# Fitting a helical minibinder to a Luteibacter DUF6984 protein

The site on this target, a DUF6984 domain-containing protein from Luteibacter, posed a mixed chemical problem. Its strands displayed aromatic and aliphatic side chains alongside carboxylates, and its loops were rich in aspartate. A binder had to cover the nonpolar surface while leaving those charges access to water or a polar partner.

Target sequence: MRTLTAEERSLLLYLMRKAGLQRPTDTWLDERRVEDLRGDGVRSGFVLNKHADRDFDNLVSDVDFTDVDGIHVLASLFVDRNNNPYEVEIWKVDDTPLLVLPVFPNP

Starting binder sequence (88 residues): SLEGARRLRRKVEDFKRRAREALEANDFDLVAILIRDAHLDSLRAEGGARRKGDKEEMREVGRIGAEFKRFAADIHAQSLRREARLAQ

Folding the sequences together gives this model.
């Protein structure tokens, strides 16, 4: 387990704001432990709560961007029944590893 | 029940047709939008099957999702190549 990178923090906050969710405190963000979603090495993303009930499908927002190699990338936010984020899934369309995760704007 | 998988199949076939049409029209932004929309459909179908605990539906949705991703990678690559040629 690890903490969020600056880029991952910015992506999470962007997706939460786009979903209309309350911004978490900086303390909550600093304390969040995450695991890479890339258990099989195919896709990027991070898991904020591996114990979340994944039978609950709650995809609440998404964003797309272009990697530095020109390949389209999609990021999607999943929340549990209480609107707590449990996963951000990142899919690069050609299934190659993401080269650069940008810093997303968060006013 | 495989109803969620059959629904995803219909959406993926519609995506394929619309993506080919968008590529033929050199509408590369629409190709990207169609890929995103189909990806969201696939994720929702996966979640629905998981919520029901239906292992057969999960397998079939997974198979359809993998097919979609292979097609999406191919159509996206074609879109990039055509866009680059038109920019010359």
């Amino acid at each position: 387990m690890r903490t969020l990178t600056a880029e991952e923090r910015s992506l999470l906050l962007y997706l939460m704001r786009k979903a209309g969710l309350q911004r978490p405190t900086d303390t909550w963000l600093d304390e969040r432990r995450v695991e890479d979603l890339r258990g099989d090495g195919v896709r990027s993303g991070f898991v904020l709560n591996k114990h979340a009930d994944r039978d609950f499908d709650n995809l609440v927002s998404d964003v797309d961007f272009t990697d530095v190699d020109g390949i389209h990338v999609l990021a999607s936010l999943f929340v549990d029944r209480n609107n707590n984020p449990y996963e951000v899934e990142i899919w690069k369309v050609d299934d190659t590893p993401l080269l650069v995760l940008p810093v997303f704007p968060n006013p | 029940s495989l109803e969620g998988a059959r629904r995803l199949r219909r959406k993926v076939e519609d995506f394929k047709r619309r993506a080919r049409e968008a590529l033929e029209a050199n509408d590369f932004d629409l190709v990207a939008i169609l890929i995103r929309d189909a990806h969201l459909d696939s994720l929702r179908a996966e979640g629905g099957a998981r919520r029901k605990g239906d292992k057969e539906e999960m397998r079939e949705v997974g198979r359809i999702g993998a097919e979609f991703k292979r097609f999406a990678a191919d159509i996206h690559a074609q879109s990039l190549r055509r866009e680059a040629r038109l920019a010359q």

All structures and changes in binding described here were predicted, not measured.

In the starting model, binder helix 2 laid Ile35, Arg36, His39, Leu40 and Leu43 across the target's strands. From helix 3, Phe68, Lys69 and Ala72 gathered around target Trp91, while His76 hydrogen-bonded to the backbone of target His72. Each trial mutated the best binder so far, called the parent sequence, and was judged against it.

## 1. Ala72Val

Following Ala72Val, the binder was predicted to bind far more weakly, and the mutation was dropped. Alanine had rested against target Trp91. Valine kept that contact and added target Val93, but on helix 2, binder Leu43 lost target Leu59 and Phe78. The branched side chain may have shifted how the helices sat on the strands.

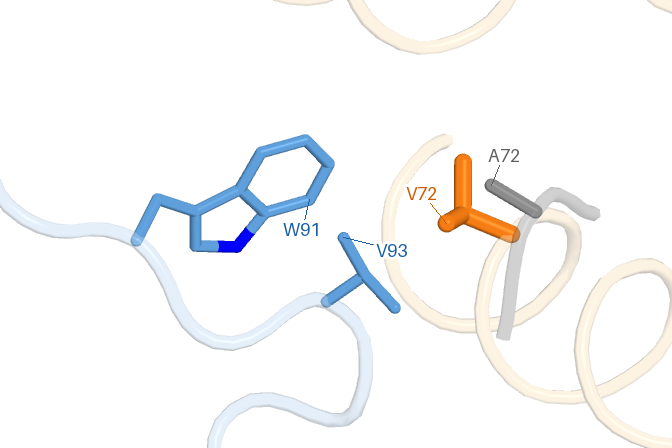
Ala72Val beside target Trp91 and Val93, with the old side chain gray, the new one orange and target residues blue. Throughout, dashed lines are the polar contacts of just the one model drawn; the text goes by what most predictions agree on, which may be fewer bonds.

## 2. Gly47Arg

The Gly47Arg mutant was expected to bind more avidly and became the parent sequence. Glycine, on helix 2, had only grazed target Asp55 and Asp57. Arginine lay against target Asp57 and Phe78, hydrogen-bonded to Tyr86 and formed a salt bridge with Glu87. In this background, a long cationic side chain seemed to suit the acidic and aromatic patch.

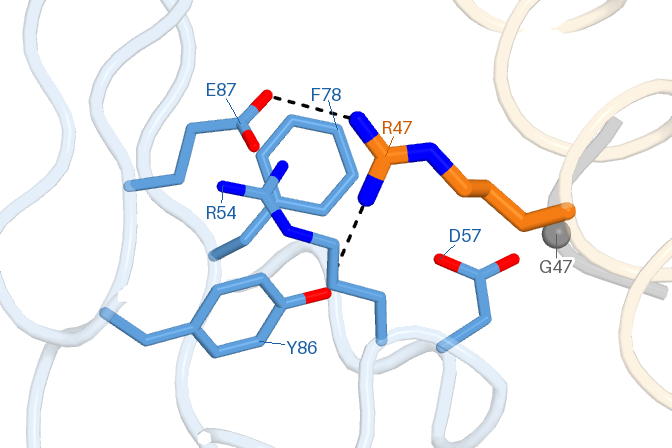
Gly47Arg with target Arg54, Asp57, Phe78, Tyr86 and Glu87.

## 3. Ala32Ser

Taken on its own, Ala32Ser appeared binding-neutral in the prediction and was not kept. Serine made fuller contact with target His72 than alanine had, but a small polar group at this point on helix 2 apparently offered no net benefit.

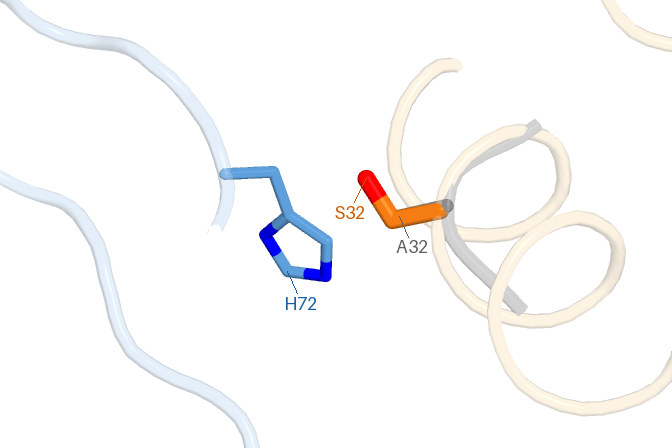
Ala32Ser beside target His72.

## 4. Arg50Lys and Lys69Tyr

Against the target, the Arg50Lys/Lys69Tyr variant was computed to perform far worse than the parent sequence, which was retained. Either residue at position 50 merely brushed target Arg54. Tyr69 met target Trp91 as lysine had, but binder Ala72 lost contact with that ring. Crowding by tyrosine was plausible, although the trial did not separate the mutations.

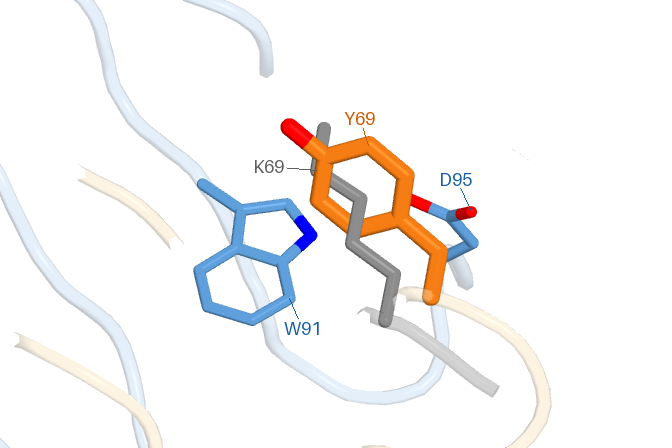
Lys69Tyr with target Trp91 and Asp95.

## 5. Arg47Trp

With Arg47Trp, predicted affinity decreased, so arginine stayed. Tryptophan lay against target Phe78 and Tyr86 but gave up the Asp57 contact, the Tyr86 hydrogen bond and the Glu87 salt bridge. The bulky, largely nonpolar indole may have been a poor neighbor for the carboxylates.

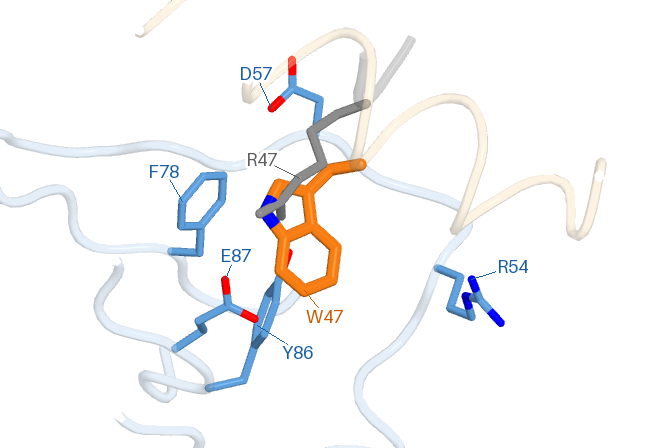
Arg47Trp among target Arg54, Asp57, Phe78, Tyr86 and Glu87.

## 6. Leu80Asp

Following Leu80Asp, modelled binding was much weaker, and leucine was retained. On helix 3, it had lightly touched target Gly70 and Ile71, whereas aspartate only skimmed Gly70. So small a contact change did not explain the loss, though aspartate is generally less favorable in a helix.

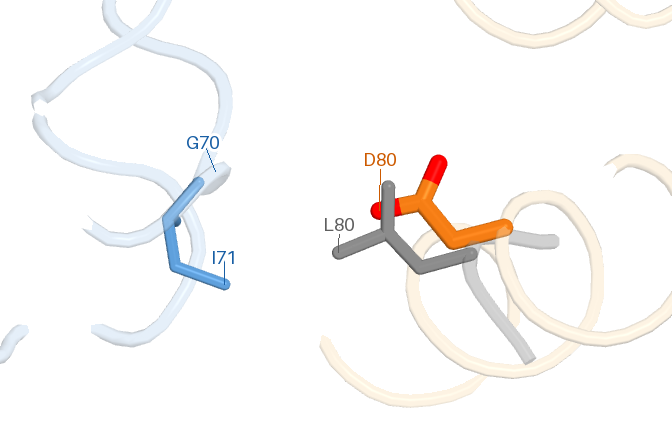
Leu80Asp near target Gly70 and Ile71.

## 7. Arg36Gln and Leu43Ala

The Arg36Gln/Leu43Ala mutant was expected to bind far less avidly than the parent sequence and was discarded. Binder Arg36 had paired with target Asp62 and leaned on Leu74, while binder Leu43 had covered target Leu59. The mutant adopted a different pose, leaving Gln36 without a stable partner and Ala43 in marginal contact with target His72, Leu74, Trp91 and Val93. One or both original side chains probably helped to position helix 2.

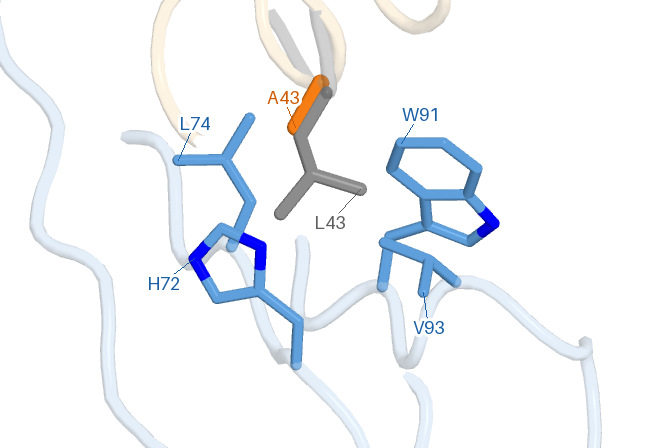
Leu43Ala with target His72, Leu74, Trp91 and Val93, the old binder superimposed on the new pose.

## 8. Ala73Ile and Gln78Arg

Taken together, Ala73Ile and Gln78Arg were predicted to favor binding, and both entered the parent sequence. Ala73, on helix 3, had scarcely reached target Val93 and Asp94; isoleucine settled against Asp94 and Asp95 in that loop. Position 78 had no lasting target contact before or after.

Elsewhere, binder Ala32 and Arg51 gained contact with target His72 and Phe56, respectively, while binder Ala72 and His76 lost target Trp91 and Ile71. Better coverage of the loop was a possible cause, but this trial alone could credit neither mutation.

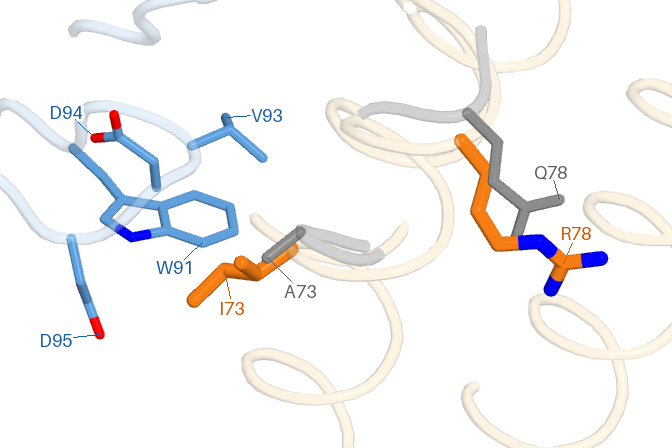
Ala73Ile and Gln78Arg with target Trp91, Val93, Asp94 and Asp95.

## 9. Ile73Ala

With the reversion Ile73Ala, computed affinity fell, so isoleucine stayed. Alanine again made only glancing contact with target Val93 and Asp94. Contacts regained elsewhere, including the salt bridge from binder Arg36 to target Asp62, did not compensate. Because Arg78 remained, this trial isolated a contribution from Ile73, probably through its reach to the loop.

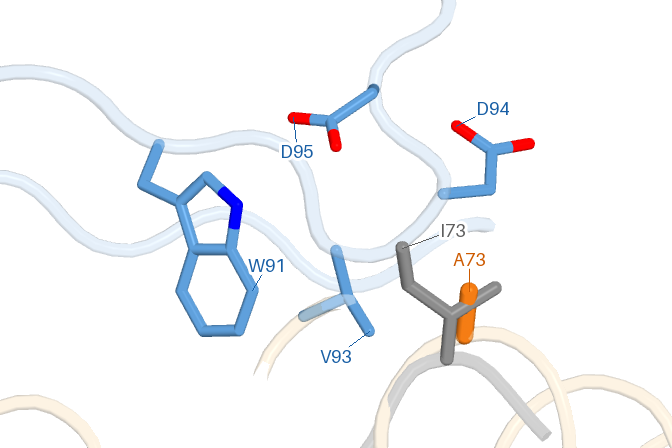
Ile73Ala with target Trp91, Val93, Asp94 and Asp95.

## 10. Leu80Met

Against the target, the Leu80Met variant was predicted to perform far worse than the parent sequence and was set aside. Methionine actually made firmer contact with target Ile71 than leucine had, so the contacts did not explain the result. Since aspartate had also fared badly, leucine's particular shape may have supported this part of the binder.

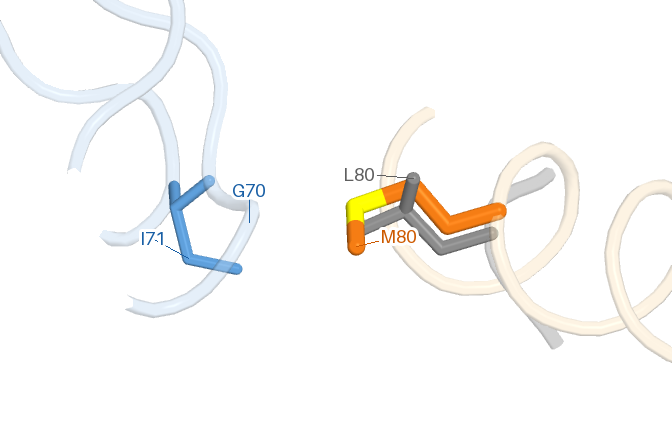
Leu80Met near target Gly70 and Ile71.

## 11. Ile35Val

Following Ile35Val, the binder was computed to bind much more weakly, and isoleucine was kept. Both side chains reached from helix 2 to target Trp91 and Val93. Binder His76 regained target Ile71, while binder Arg51 lost a hydrogen bond to the backbone of target Asp55. Valine, one carbon smaller, may have filled the space beside Trp91 less snugly.

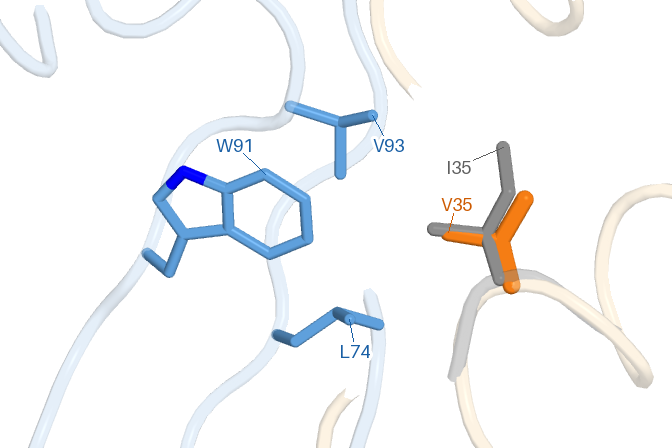
Ile35Val with target Leu74, Trp91 and Val93.

## 12. Arg47Gly

The Arg47Gly mutant was expected to bind about as well as the parent sequence, which went forward unchanged. Glycine surrendered the contact with target Phe78 and the salt bridge to Glu87, but also removed a positive charge close to target Arg54. These effects may have cancelled. The advantage of arginine in trial 2 was not evident in a binder carrying Ile73 and Arg78.

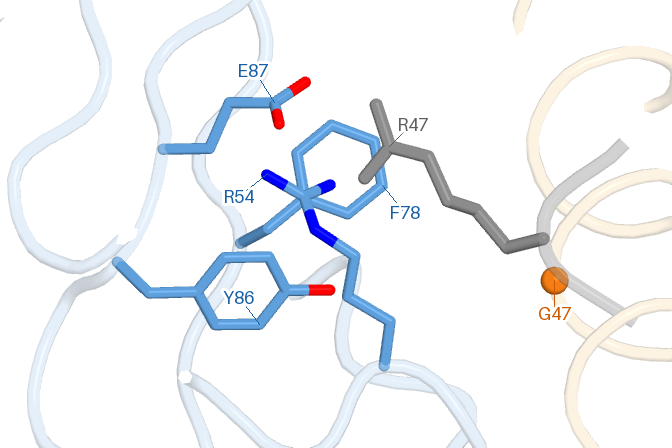
Arg47Gly with target Arg54, Phe78, Tyr86 and Glu87.

## 13. Ala32Leu

On its own, Ala32Leu appeared to favor binding in the model, and it joined the parent sequence. Leucine, like alanine, rested on target His72. Binder Arg47 also gained a salt bridge with target Asp57, and binder Ile73 reached target Val93. Leucine probably covered the histidine ring better than alanine or serine could, although the distant adjustments may also have helped.

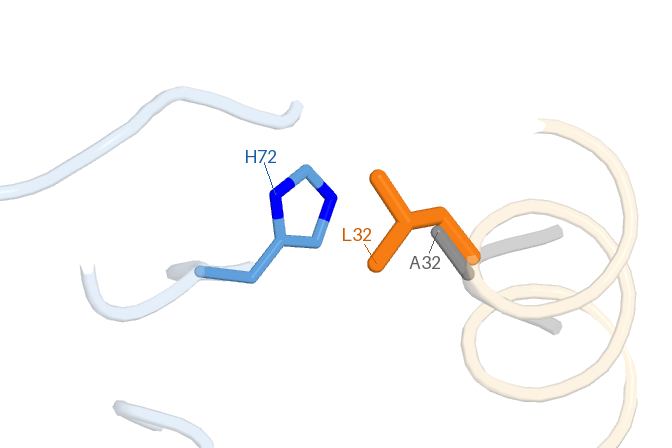
Ala32Leu beside target His72.

## 14. Leu40Lys and Lys69Leu

Against the target, the Leu40Lys/Lys69Leu variant performed far worse in the prediction and was rejected. Lys40 preserved leucine's contacts with target Leu59 and Asp62 and added a salt bridge to the latter. Leu69 still met target Trp91. However, binder His76 lost its hydrogen bond to the target His72 backbone, and binder Ile73 lost target Val93. Either a charge placed beside nonpolar Leu59 or a reshaped contact with Trp91 could have been responsible.

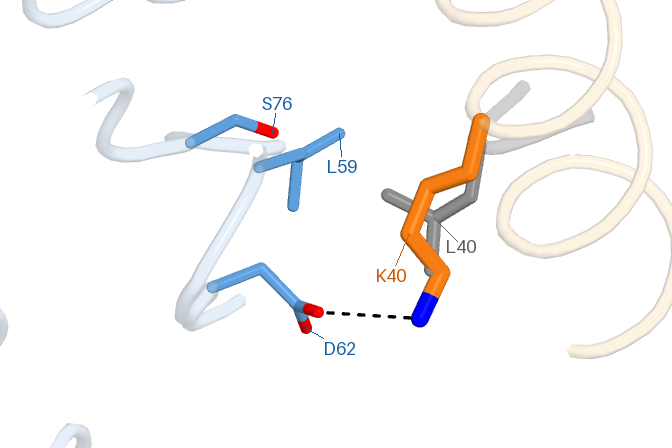
Leu40Lys with target Leu59, Asp62 and Ser76.

## 15. Arg47Tyr

With Arg47Tyr, affinity was predicted to stay roughly level, and arginine was retained. Tyrosine kept the contact with target Phe78 and exchanged the salt bridges to Asp57 and Glu87 for a hydrogen bond to Glu87. Its hydroxyl may have suited this polar patch better than tryptophan's indole, though the two were tried in different backgrounds.

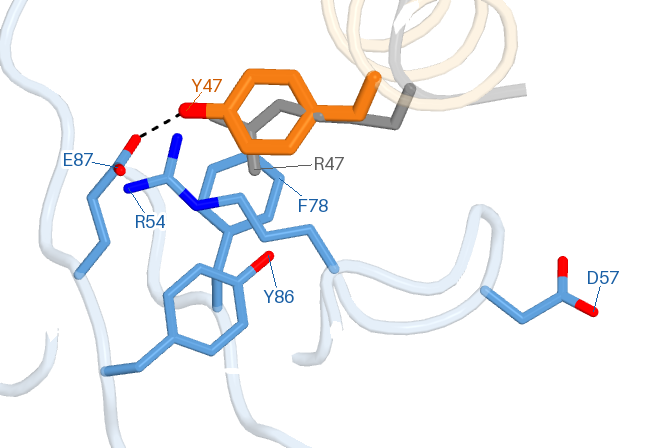
Arg47Tyr among target Arg54, Asp57, Phe78, Tyr86 and Glu87.

## 16. Arg50Lys and Ile73Val

Following Arg50Lys and Ile73Val, modelled binding was about as strong as before, and neither was adopted. Position 50 lost its faint contacts with target Arg54 and Asp55. Val73 held on to target Asp94 but not Val93 or Asp95, suggesting that a smaller branched residue could suffice where alanine had not. Tolerance of Lys50 here also pointed toward Lys69Tyr as the likelier problem in trial 4.

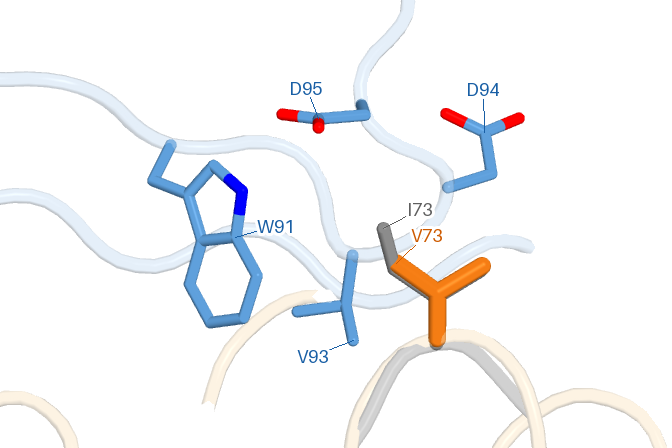
Ile73Val with target Trp91, Val93, Asp94 and Asp95.

## 17. Arg36Leu

The Arg36Leu mutant was expected to bind far less avidly than the parent sequence and was dropped. Leucine kept arginine's contact with target Leu74 and added Asp64. Despite other new contacts, binder Leu43 lost target Leu59 and Phe78, and binder Arg47 no longer lay against target Asp57. Arginine probably suited these acidic surroundings and helped seat the helix, although its salt bridge to target Asp62 was absent from the parent model.

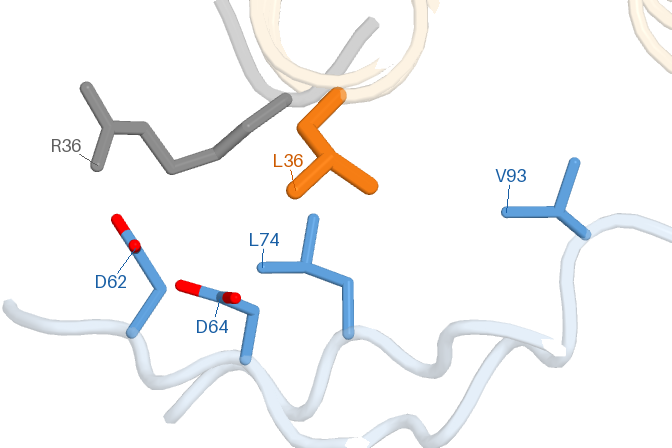
Arg36Leu with target Asp62, Asp64, Leu74 and Val93.

## 18. Leu43Tyr

Taken alone, Leu43Tyr was predicted to disfavor binding strongly, so leucine stayed. It had spanned target Leu59 and Phe78. Tyrosine kept Phe78, left Leu59, met target Glu89 and hydrogen-bonded to Glu87. Binder Leu40 and Arg47 lost target Asp62 and Asp57, respectively. The larger ring seemed to rearrange the interface at a cost that new salt bridges elsewhere did not repay.

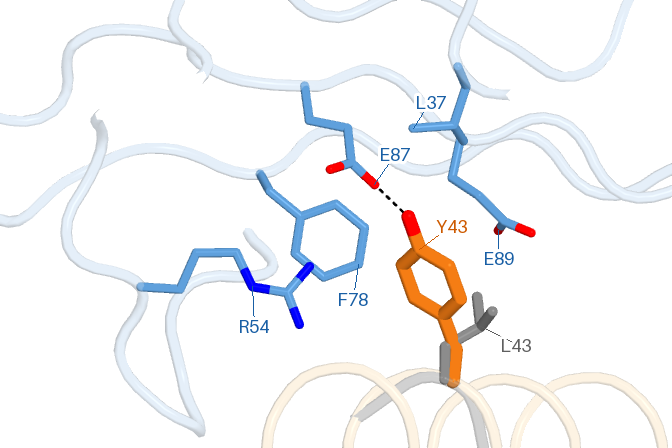
Leu43Tyr with target Leu37, Arg54, Phe78, Glu87 and Glu89, the old binder superimposed on the new pose.

## 19. Arg47Gln

Against the target, the Arg47Gln variant was computed to perform on par with the parent sequence and was not adopted. Glutamine maintained contact with target Phe78 without the salt bridges to Asp57 and Glu87. Those ion pairs apparently added little, perhaps because forming them also cost the charged groups some hydration.

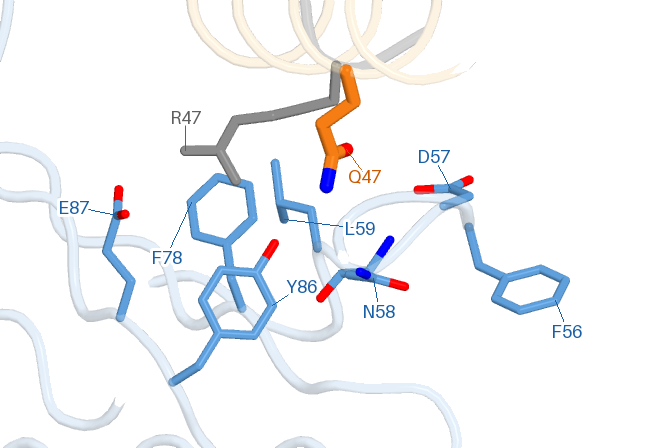
Arg47Gln with target Phe56, Asp57, Asn58, Leu59, Phe78, Tyr86 and Glu87.

## The final design

The best design came from trial 13 and carried Ala32Leu, Gly47Arg, Ala73Ile and Gln78Arg. It was predicted to perform far better than the starting binder, and its interface was modelled with confidence.

Final binder sequence: SLEGARRLRRKVEDFKRRAREALEANDFDLVLILIRDAHLDSLRAERGARRKGDKEEMREVGRIGAEFKRFAIDIHARSLRREARLAQ

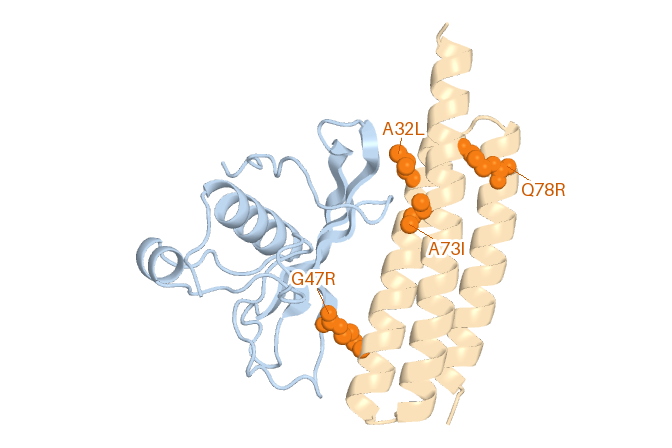
The final complex, with the target pale blue, the binder pale orange and side chains that differ from the start as orange spheres.

## What this target wants from a binder

The predictions favored closely fitted aliphatic side chains over the target's strands: binder Leu32 on target His72, Ile35 on Trp91 and Val93, and Leu43 on Leu59 and Phe78. Shrinking position 35 to valine or enlarging position 43 to tyrosine was very costly. Position 36, near target Leu74 and Asp62, preferred arginine to leucine.

On helix 3, the models favored a small alanine at 72, a branched isoleucine or valine at 73 against the target's Asp94 loop, and leucine at 80, for reasons the contacts left unclear. Binder Leu40 and Lys69 seemed worth preserving, although they were changed only in paired mutations. Binder His39 and His76 supplied hydrogen bonds to target Glu89 and the His72 backbone, and binder Phe68 flanked target Trp91, but none of these was varied.

Binder position 47 was more permissive. Arginine helped early and tryptophan fell short of it, yet glycine, tyrosine and glutamine later matched it. Overall, the predictions argued against disturbing the fit around target Trp91, Leu59 and Phe78, even in exchange for a new hydrogen bond or salt bridge.